Researcher: The site on this Brevibacillus minor capsid protein is largely helical, with lysines and glutamates surrounding a few tyrosine and leucine side chains. How does a nanobody grip a surface where so much is charged and prefers water?

The target sequence is MEINKIIKKYLVSKGYNEKEIFLNARPARECISVYSTPGGEPENGLCYPGFQINVKRKDGAYEEIQQITKLLHKIVNATVSGVKIRGFRILDSTPYKLTEEDGCFVYIRNFRLIVKESDI

The starting nanobody is QVQLQESGGGLVQAGGSLRLSCAASGSISNFLYLGWYRQAPGKEREFVAAIYRFAGPRYADSVKGRFTISRDNAKNTVYLQMNSLKPEDTAVYYCAVDLEDDGDHFYWGQGTQVTVSS

Structure prediction before any mutation:
């Protein structure tokens, strides 16, 4: 299973609307996007898949991506769709503005998970 | 650990109002998430409303404009103001809390019944 689907399911379990979260895409309206990104080299049966969160809002995108980051901290030791999350890393020290488009600000942050290779 | 107790449910006529309360046994000032869910007989539990620490409140489409979530830090209490109630709002309402520094715990209350008669 792709890691971006796991992240989407986790956020929906925390009250996000499934219809506002997009995988590997950012539509021309307010949304959350989860992109699969290159991860770390697999080692000893573990892998380190990467993902990027984009928050696109007219207002409050920076605050919202910080909220999402705090929720994601708690994914460690959770099991989502049969995949146990063994680790979580934030790659960007702070979220940053990627662009402005469609009357919105887009803020992003990059992460990695640690999972068993056999689980994905 | 936090324990949650809902109150304020009851029987009300359609078009009426109720205010639900959820009292927490400990401080919720470090919350990441404060929410309300509901479950009607024979249906799955569904999201109603939430307050996030670092984002604006969210509402299910079916309650938007009629329900308002709020909190009182001094009383460790979360509220759901429900206006213009409809028979479709009949359910057991549950509060839920997720705290920043409390590991992997998502706390649930025991629920309070809301019944809206036509």
């Amino acid at each position: 299973m792709e890691i971006n689907k796991i992240i989407k399911k986790y956020l929906v379990s925390k009250g996000y609307n499934e219809k506002e979260i997009f995988l590997n895409a950012r539509p021309a309206r307010e949304c959350i996007s989860v992109y699969s990104t290159p991860g770390g080299e697999p080692e000893n049966g573990l892998c380190y898949p990467g993902f990027q969160i984009n928050v696109k809002r007219k207002d409050g995108a920076y605050e919202e991506i910080q909220q999402i980051t705090k929720l994601l901290h708690k994914i460690v030791n959770a099991t989502v769709s049969g995949v146990k999350i063994r680790g979580f890393r934030i790659l960007d020290s702070t979220p940053y503005k990627l662009t402005e488009e469609d009357g919105c600000f887009v803020y992003i942050r990059n992460f990695r998970l640690i999972v068993k290779e056999s689980d994905i | 650990q936090v324990q949650l107790q809902e109150s304020g449910g009851g029987l009300v006529q359609a078009g009426g109002s109720l205010r639900l309360s959820c009292a927490a046994s400990g401080s919720i000032s470090n919350f990441l998430y404060l929410g309300w869910y509901r479950q009607a007989p024979g249906k799955e539990r569904e999201f109603v409303a939430a307050i996030y620490r670092f984002a604006g409140p969210r509402y299910a489409d079916s309650v938007k404009g009629r329900f308002t979530i709020s909190r009182d830090n001094a009383k460790n209490t979360v509220y759901l103001q429900m206006n213009s109630l409809k028979p479709e709002d009949t359910a057991v309402y549950y509060c839920a809390v997720d705290l920043e520094d409390d590991g992997d715990h998502f706390y649930w209350g025991q629920g309070t019944q809301v019944t809206v008669s036509s």

Modeller: It has to repay the cost of displacing that water with close packing and well-placed polar partners. These structures and outcomes are model predictions, so experiments could disagree. Numbering runs sequentially along each chain, without an antibody scheme. The starting design has no reliable pose on the target.

Researcher: What does Tyr52Thr+Leu99Phe do to the binder?

Modeller: Tyr52 is in CDR2 and Leu99 in CDR3, neither with known partners. The variant ranks worse than the start. Its placement is also uncertain, so contacts cannot explain the drop.

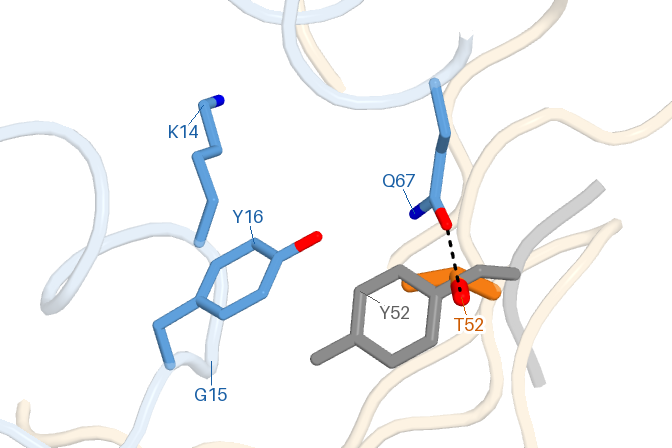
Tyr52Thr near target Lys14, Tyr16 and Gln67, with the old side chain gray, the new one orange and target residues blue. Each close-up shows one of several predicted models, with close polar atoms joined by dashes; the text follows the consensus of the predictions, so the two can differ.

Researcher: And Tyr33Gln+Leu99Asn?

Modeller: Tyr33, in CDR1, has no assignable contacts either. This pair scores below the start. Both replacements are polar amides, and no dependable pose emerges.

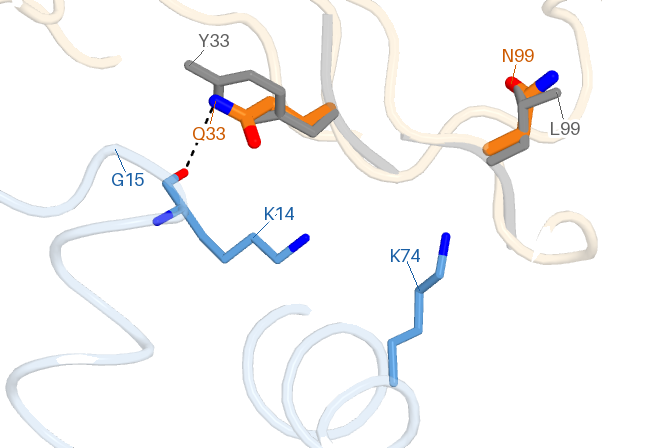
Tyr33Gln+Leu99Asn with target Lys14, Gly15 and Lys74.

Researcher: What about Asp104Tyr alone?

Modeller: It trades a CDR3 charge, whose partners are unknown, for an aromatic ring. Predicted affinity falls, and the binding geometry stays unresolved.

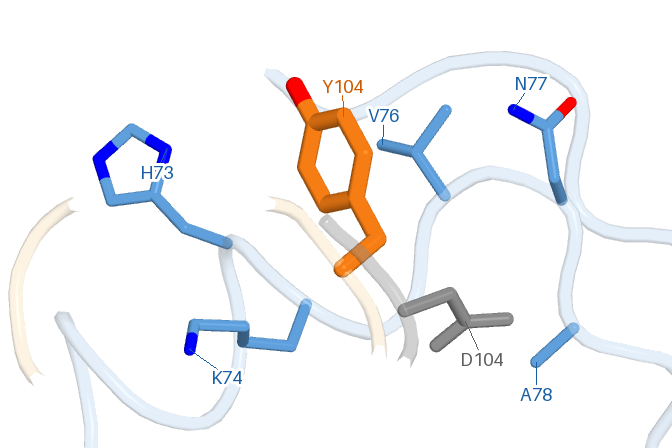
Asp104Tyr with target His73, Lys74 and Asn77.

Researcher: Suppose the edit is just Tyr52Phe.

Modeller: That removes only a hydroxyl from the still unplaced CDR2 ring. It is predicted to impair binding, with no trustworthy structure to show why.

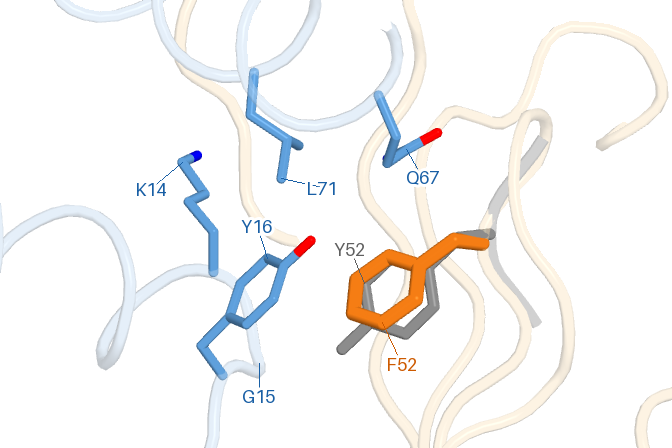
Tyr52Phe with target Tyr16, Gln67 and Leu71.

Researcher: How does Tyr52Trp+Phe54Asp compare?

Modeller: Neither CDR2 ring has established contacts; one grows and the other becomes an acid. The variant ranks worse and also lacks a settled pose. The start remains the working design.

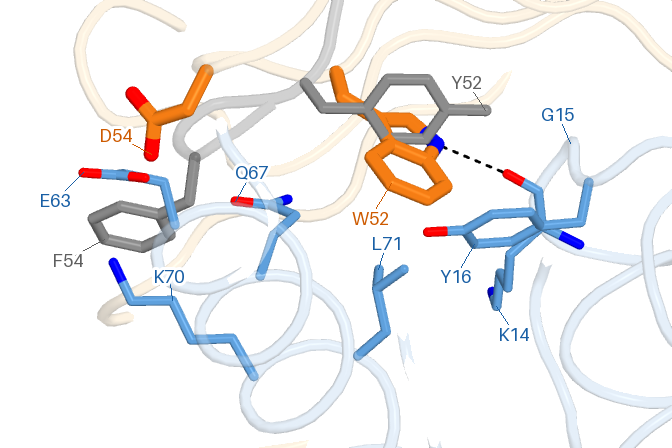
Tyr52Trp+Phe54Asp with target Tyr16, Gln67 and Lys70.

Researcher: And Tyr33Ile+Tyr52Phe?

Modeller: This replaces both tyrosines, whose partners are unknown, with pure hydrocarbon side chains. It scores far above the start and becomes the working design. A credible pose appears, with binder Ile33 against target Lys14 and Leu71, and binder Phe52 against target Tyr16 and Gln67. Plausibly, these nonpolar groups can shelter there without burying a hydroxyl. Since Tyr52Phe alone ranks worse, Ile33 is needed for the gain, though it may depend on Phe52.

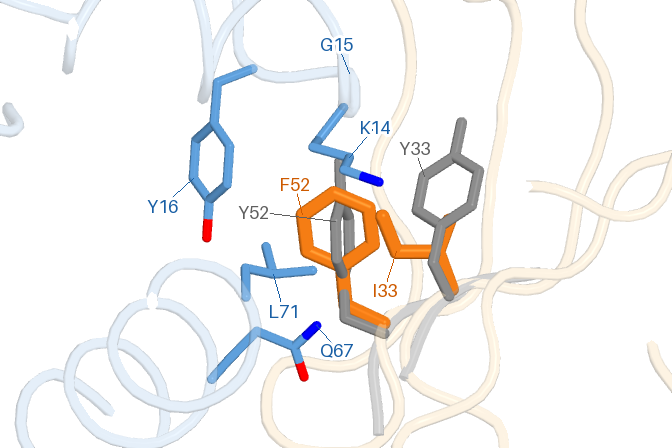
Tyr33Ile+Tyr52Phe with target Lys14, Tyr16, Gln67 and Leu71.

Researcher: From there, what does Phe54Lys+Phe106Trp do?

Modeller: Binder Phe54 rests on target Gln67 and Lys70, with a backbone hydrogen bond to Gln67, while Phe106 in CDR3 leans on target Lys14. The modelled interaction gets much weaker, and the pose becomes unreliable. The new lysine might repel target Lys70, or tryptophan might be too bulky; the pair cannot separate these.

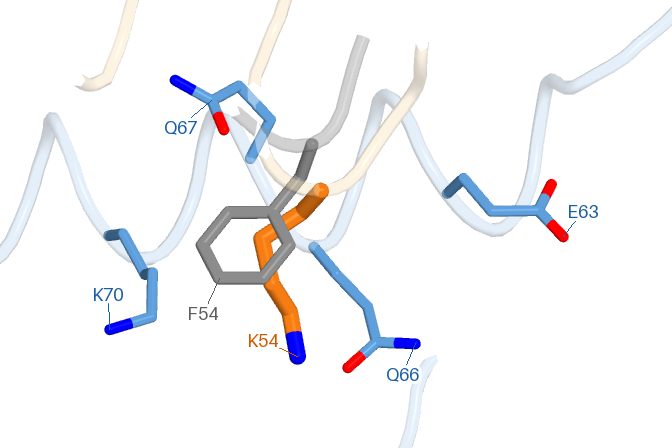
Phe54Lys with target Gln66, Gln67 and Lys70.

Researcher: What about Ile33Met+Asp98Gly?

Modeller: Ile33 contacts target Lys14 and Leu71, and Asp98 in CDR3 forms salt bridges with target Lys14 and Lys74. Predicted affinity falls sharply, leaving no clear placement. Glycine offers no polar side chain and loosens the backbone, while methionine is more flexible than isoleucine. Either could unsettle the interface.

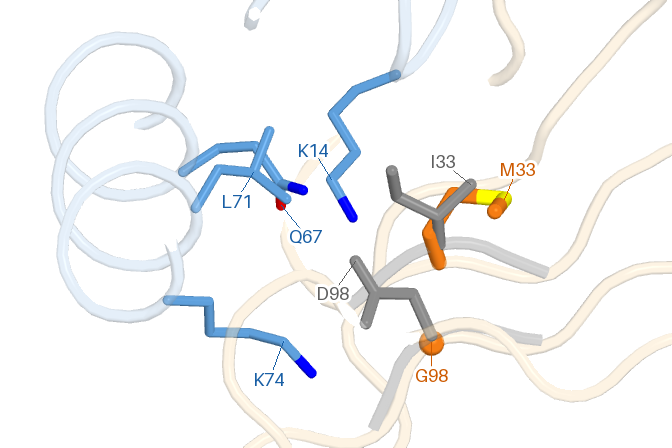
Ile33Met+Asp98Gly, overlaid on the earlier design's pose, with target Lys14, Leu71 and Lys74.

Researcher: And Phe52Asn+Ala55Lys, both in CDR2?

Modeller: Phe52 lies against target Tyr16 and Gln67, and Ala55 against target Glu64 and Gln67. The variant ranks far worse, with no dependable pose. Lysine might seem suited to Glu64, but the pair also gives up an aromatic surface and puts a long chain where a methyl fits.

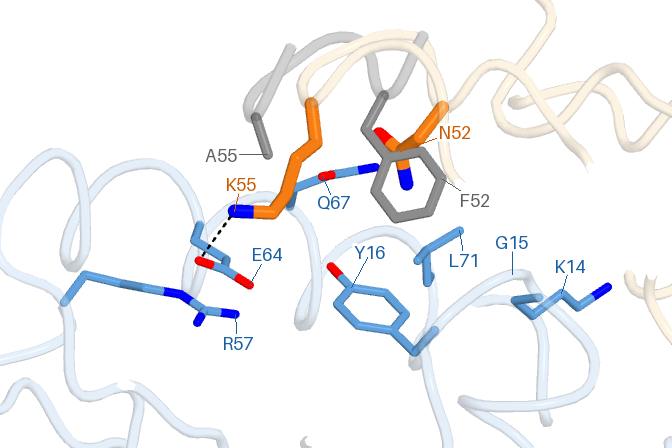
Phe52Asn+Ala55Lys with target Tyr16, Glu64 and Gln67.

Researcher: How does Arg53Asn+Ala55Asn fare?

Modeller: Binder Arg53 has a backbone hydrogen bond to target Gln67, and Ala55 sits against that residue and Glu64. This scores far below the working design, and its position is uncertain. Asparagine could in principle keep a backbone bond, so crowding at 55 or a changed loop shape may be responsible.

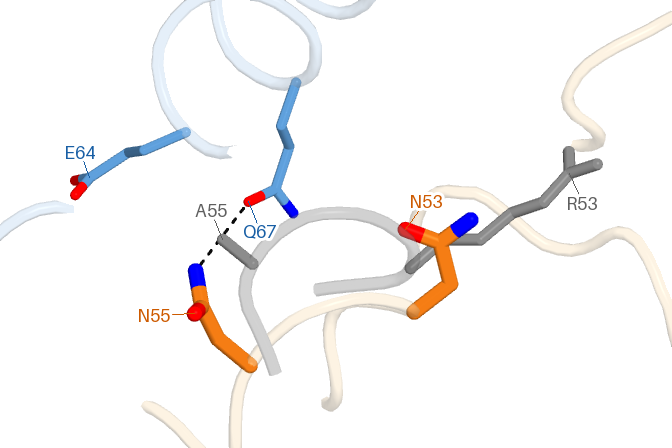
Arg53Asn+Ala55Asn with target Glu64 and Gln67.

Researcher: What happens with Leu32Gln+Ala55Leu?

Modeller: Leu32, in CDR1, nestles against target Lys70 and Leu71 and makes a backbone hydrogen bond to Gln67; Ala55 touches Glu64 and Gln67. The edits are predicted to impair binding severely, and no firm pose remains. Glutamine may suit that nonpolar contact poorly. Position 55 may also be tight, although it never changes alone in these comparisons.

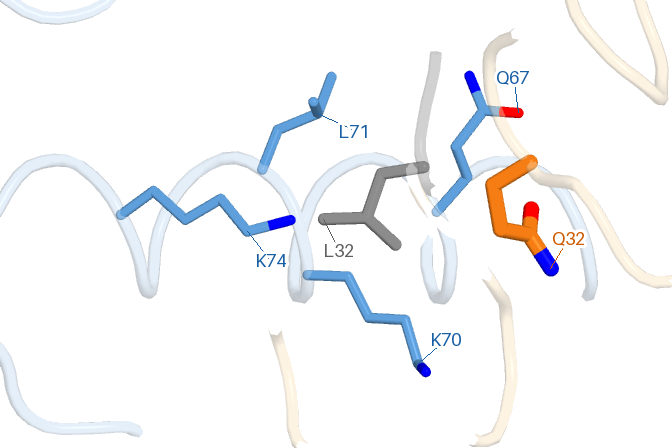
Leu32Gln with target Gln67, Lys70 and Leu71.

Researcher: And Arg53Lys+Phe54Leu?

Modeller: Both binder residues hydrogen-bond through their backbones to target Gln67, and Phe54 also covers Gln67 and Lys70. Predicted affinity rises, so both edits enter the working design. The backbone bonds persist, and Leu54 adds packing with target Gln66. Leucine may follow the helix surface better than a flat ring, though Lys53 could share the credit.

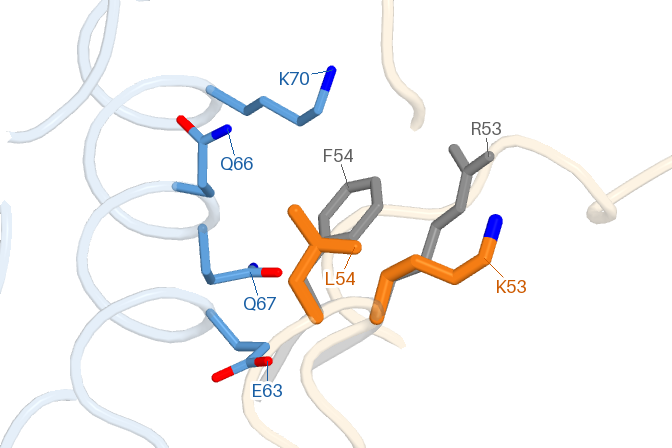
Arg53Lys+Phe54Leu with target Gln66, Gln67 and Lys70.

Researcher: What does Asp98Asn do by itself?

Modeller: Binder Asp98 pairs its charge with target Lys14 and Lys74. The variant ranks far better and is carried forward. Asn98 trades those salt bridges for a hydrogen bond to Lys74. The interface shifts too: binder Ile33 leaves target Lys14 and Leu71 for Gly15 and Tyr16, and framework Tyr37 moves its hydrogen bond from the backbone of target Lys14 to that of Gly15. A neutral amide probably costs less to strip of water than a carboxylate, and may allow a better seating.

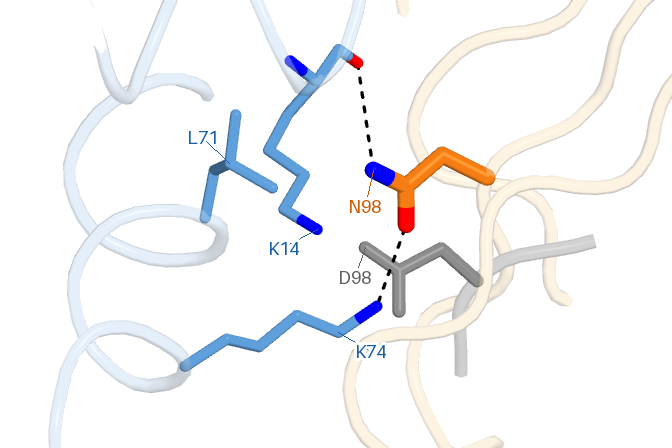
Asp98Asn with target Lys14, Leu71 and Lys74.

Researcher: What about Ile33Trp+Asp104Tyr?

Modeller: Ile33 now meets target Gly15 and Tyr16. Binder Asp104 hydrogen-bonds to target Tyr10 and holds Lys14 through a salt bridge and a backbone hydrogen bond. The modelled interaction gets far weaker, with no convincing pose. Tyrosine cannot keep the salt bridge, and tryptophan may overfill the space at 33.

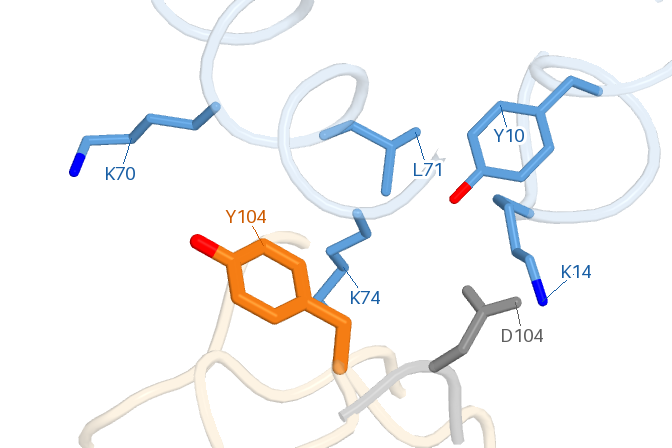
Asp104Tyr, overlaid on the earlier design's pose, with target Tyr10, Lys14 and Lys74.

Researcher: And Leu54Ile+Asp104Tyr?

Modeller: Leu54 spans target Gln66, Gln67 and Lys70, and Asp104 has the same links to Tyr10 and Lys14. This scores far below the working design and cannot be placed reliably. Tyr104 is common to both this variant and the previous one, which suggests the aspartate matters, though isoleucine's branching near the backbone could also hurt.

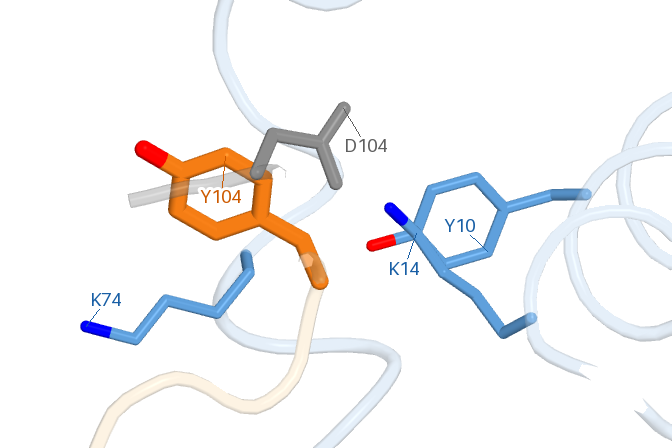
Asp104Tyr with target Tyr10, Lys14 and Lys74.

Researcher: How about Leu99Phe+Phe106Thr in CDR3?

Modeller: Leu99 has a backbone hydrogen bond to target Lys74, and Phe106 rests on target Lys14 and Gly15. The pair is predicted to improve binding and joins the working design. Phe99 keeps the backbone bond, while Thr106 only grazes Ser13 and Lys14. Binder Ile33 loses its contact with Gly15, and Asn98 its bond to Lys74. These contacts do not explain the gain, and neither edit can claim it alone.

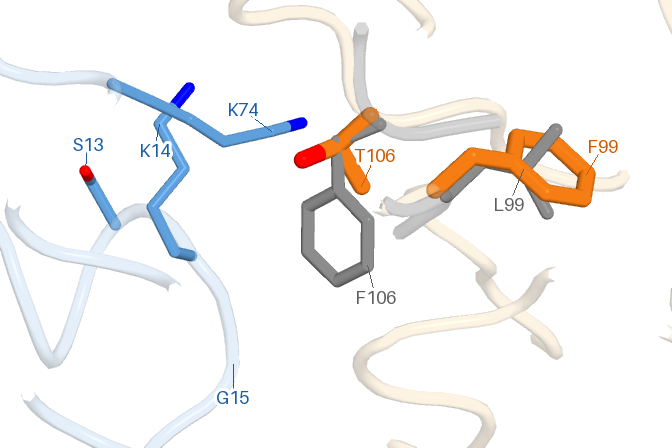
Leu99Phe+Phe106Thr with target Ser13, Lys14, Gly15 and Lys74.

Researcher: What does Phe52Tyr+Leu54Glu do?

Modeller: Phe52 contacts target Tyr16 and Gln67, while Leu54 lies along Gln66, Gln67 and Lys70. Predicted affinity falls steeply. Yet the pose holds: Tyr52 keeps the same partners, and Glu54 gains a salt bridge to Lys70 while losing the packing with Gln66. The bridge may not repay the lost nonpolar contact, or the restored hydroxyl may be costly in this pose.

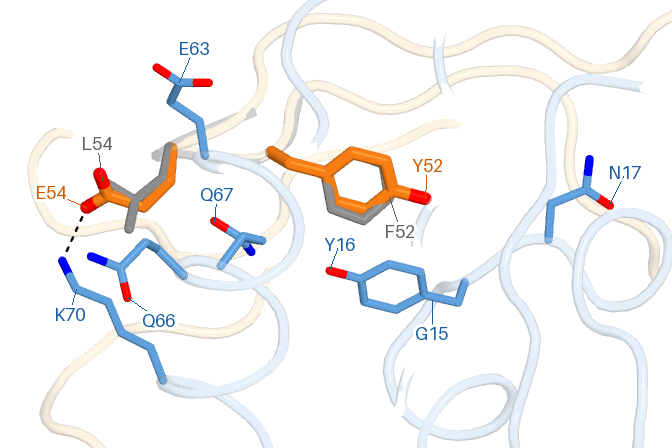
Phe52Tyr+Leu54Glu with target Tyr16, Gln66, Gln67 and Lys70.

Researcher: And Asn98Gln+Glu100Trp?

Modeller: Binder Asn98 now hydrogen-bonds to the backbone of target Lys14, and Glu100 in CDR3 forms a salt bridge with target Lys70. The variant ranks far worse, and its placement becomes doubtful. Glutamine may overshoot the backbone partner, and tryptophan cannot supply the charge.

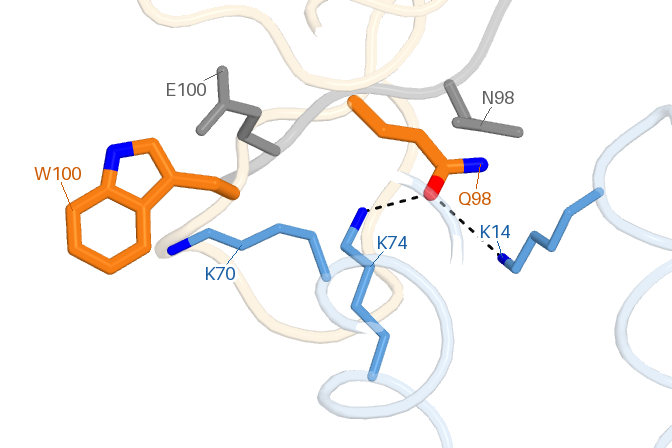
Asn98Gln+Glu100Trp with target Lys14, Lys70 and Lys74.

Researcher: Which design is best overall?

Modeller: The one carrying Tyr33Ile+Tyr52Phe+Arg53Lys+Phe54Leu+Asp98Asn+Leu99Phe+Phe106Thr. It ranks far better than the start, and its predicted interface is confident.

Its sequence is QVQLQESGGGLVQAGGSLRLSCAASGSISNFLILGWYRQAPGKEREFVAAIFKLAGPRYADSVKGRFTISRDNAKNTVYLQMNSLKPEDTAVYYCAVNFEDDGDHTYWGQGTQVTVSS

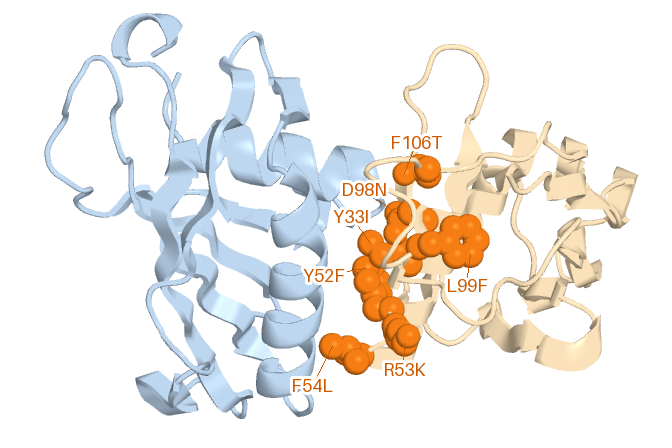
The final complex, with the target pale blue, the binder pale orange and side chains that differ from the start as orange spheres.

Researcher: So what does this target want from a binder?

Modeller: The predictions favor a snug nonpolar center: binder Ile33 and Phe52 on target Tyr16, Leu32 on Lys70 and Leu71, Leu54 along Gln66, Gln67 and Lys70, and a small Ala55 by Glu64. The backbones of binder residues 32, 53 and 54 hydrogen-bond to target Gln67, and those of 99 and 103 to Lys74, so loop shape probably matters too.

Around that center, they favor selective use of charge. Binder Asp104 and Glu100 pair with target Lys14 and Lys70, but position 98 prefers neutral asparagine, the only gain isolated to a single edit. Binder Glu46, Arg58 and Asp61 add modelled salt bridges to target Lys19, Glu64 and Arg29, though no variant tests them.

The predictions argue against a large ring at binder position 33, charge at 54, anything bigger than alanine at 55, and aromatic replacements for the acids at 100 and 104, with the caution that most of this evidence comes from paired edits. An extra salt bridge is no guarantee of stronger predicted binding here.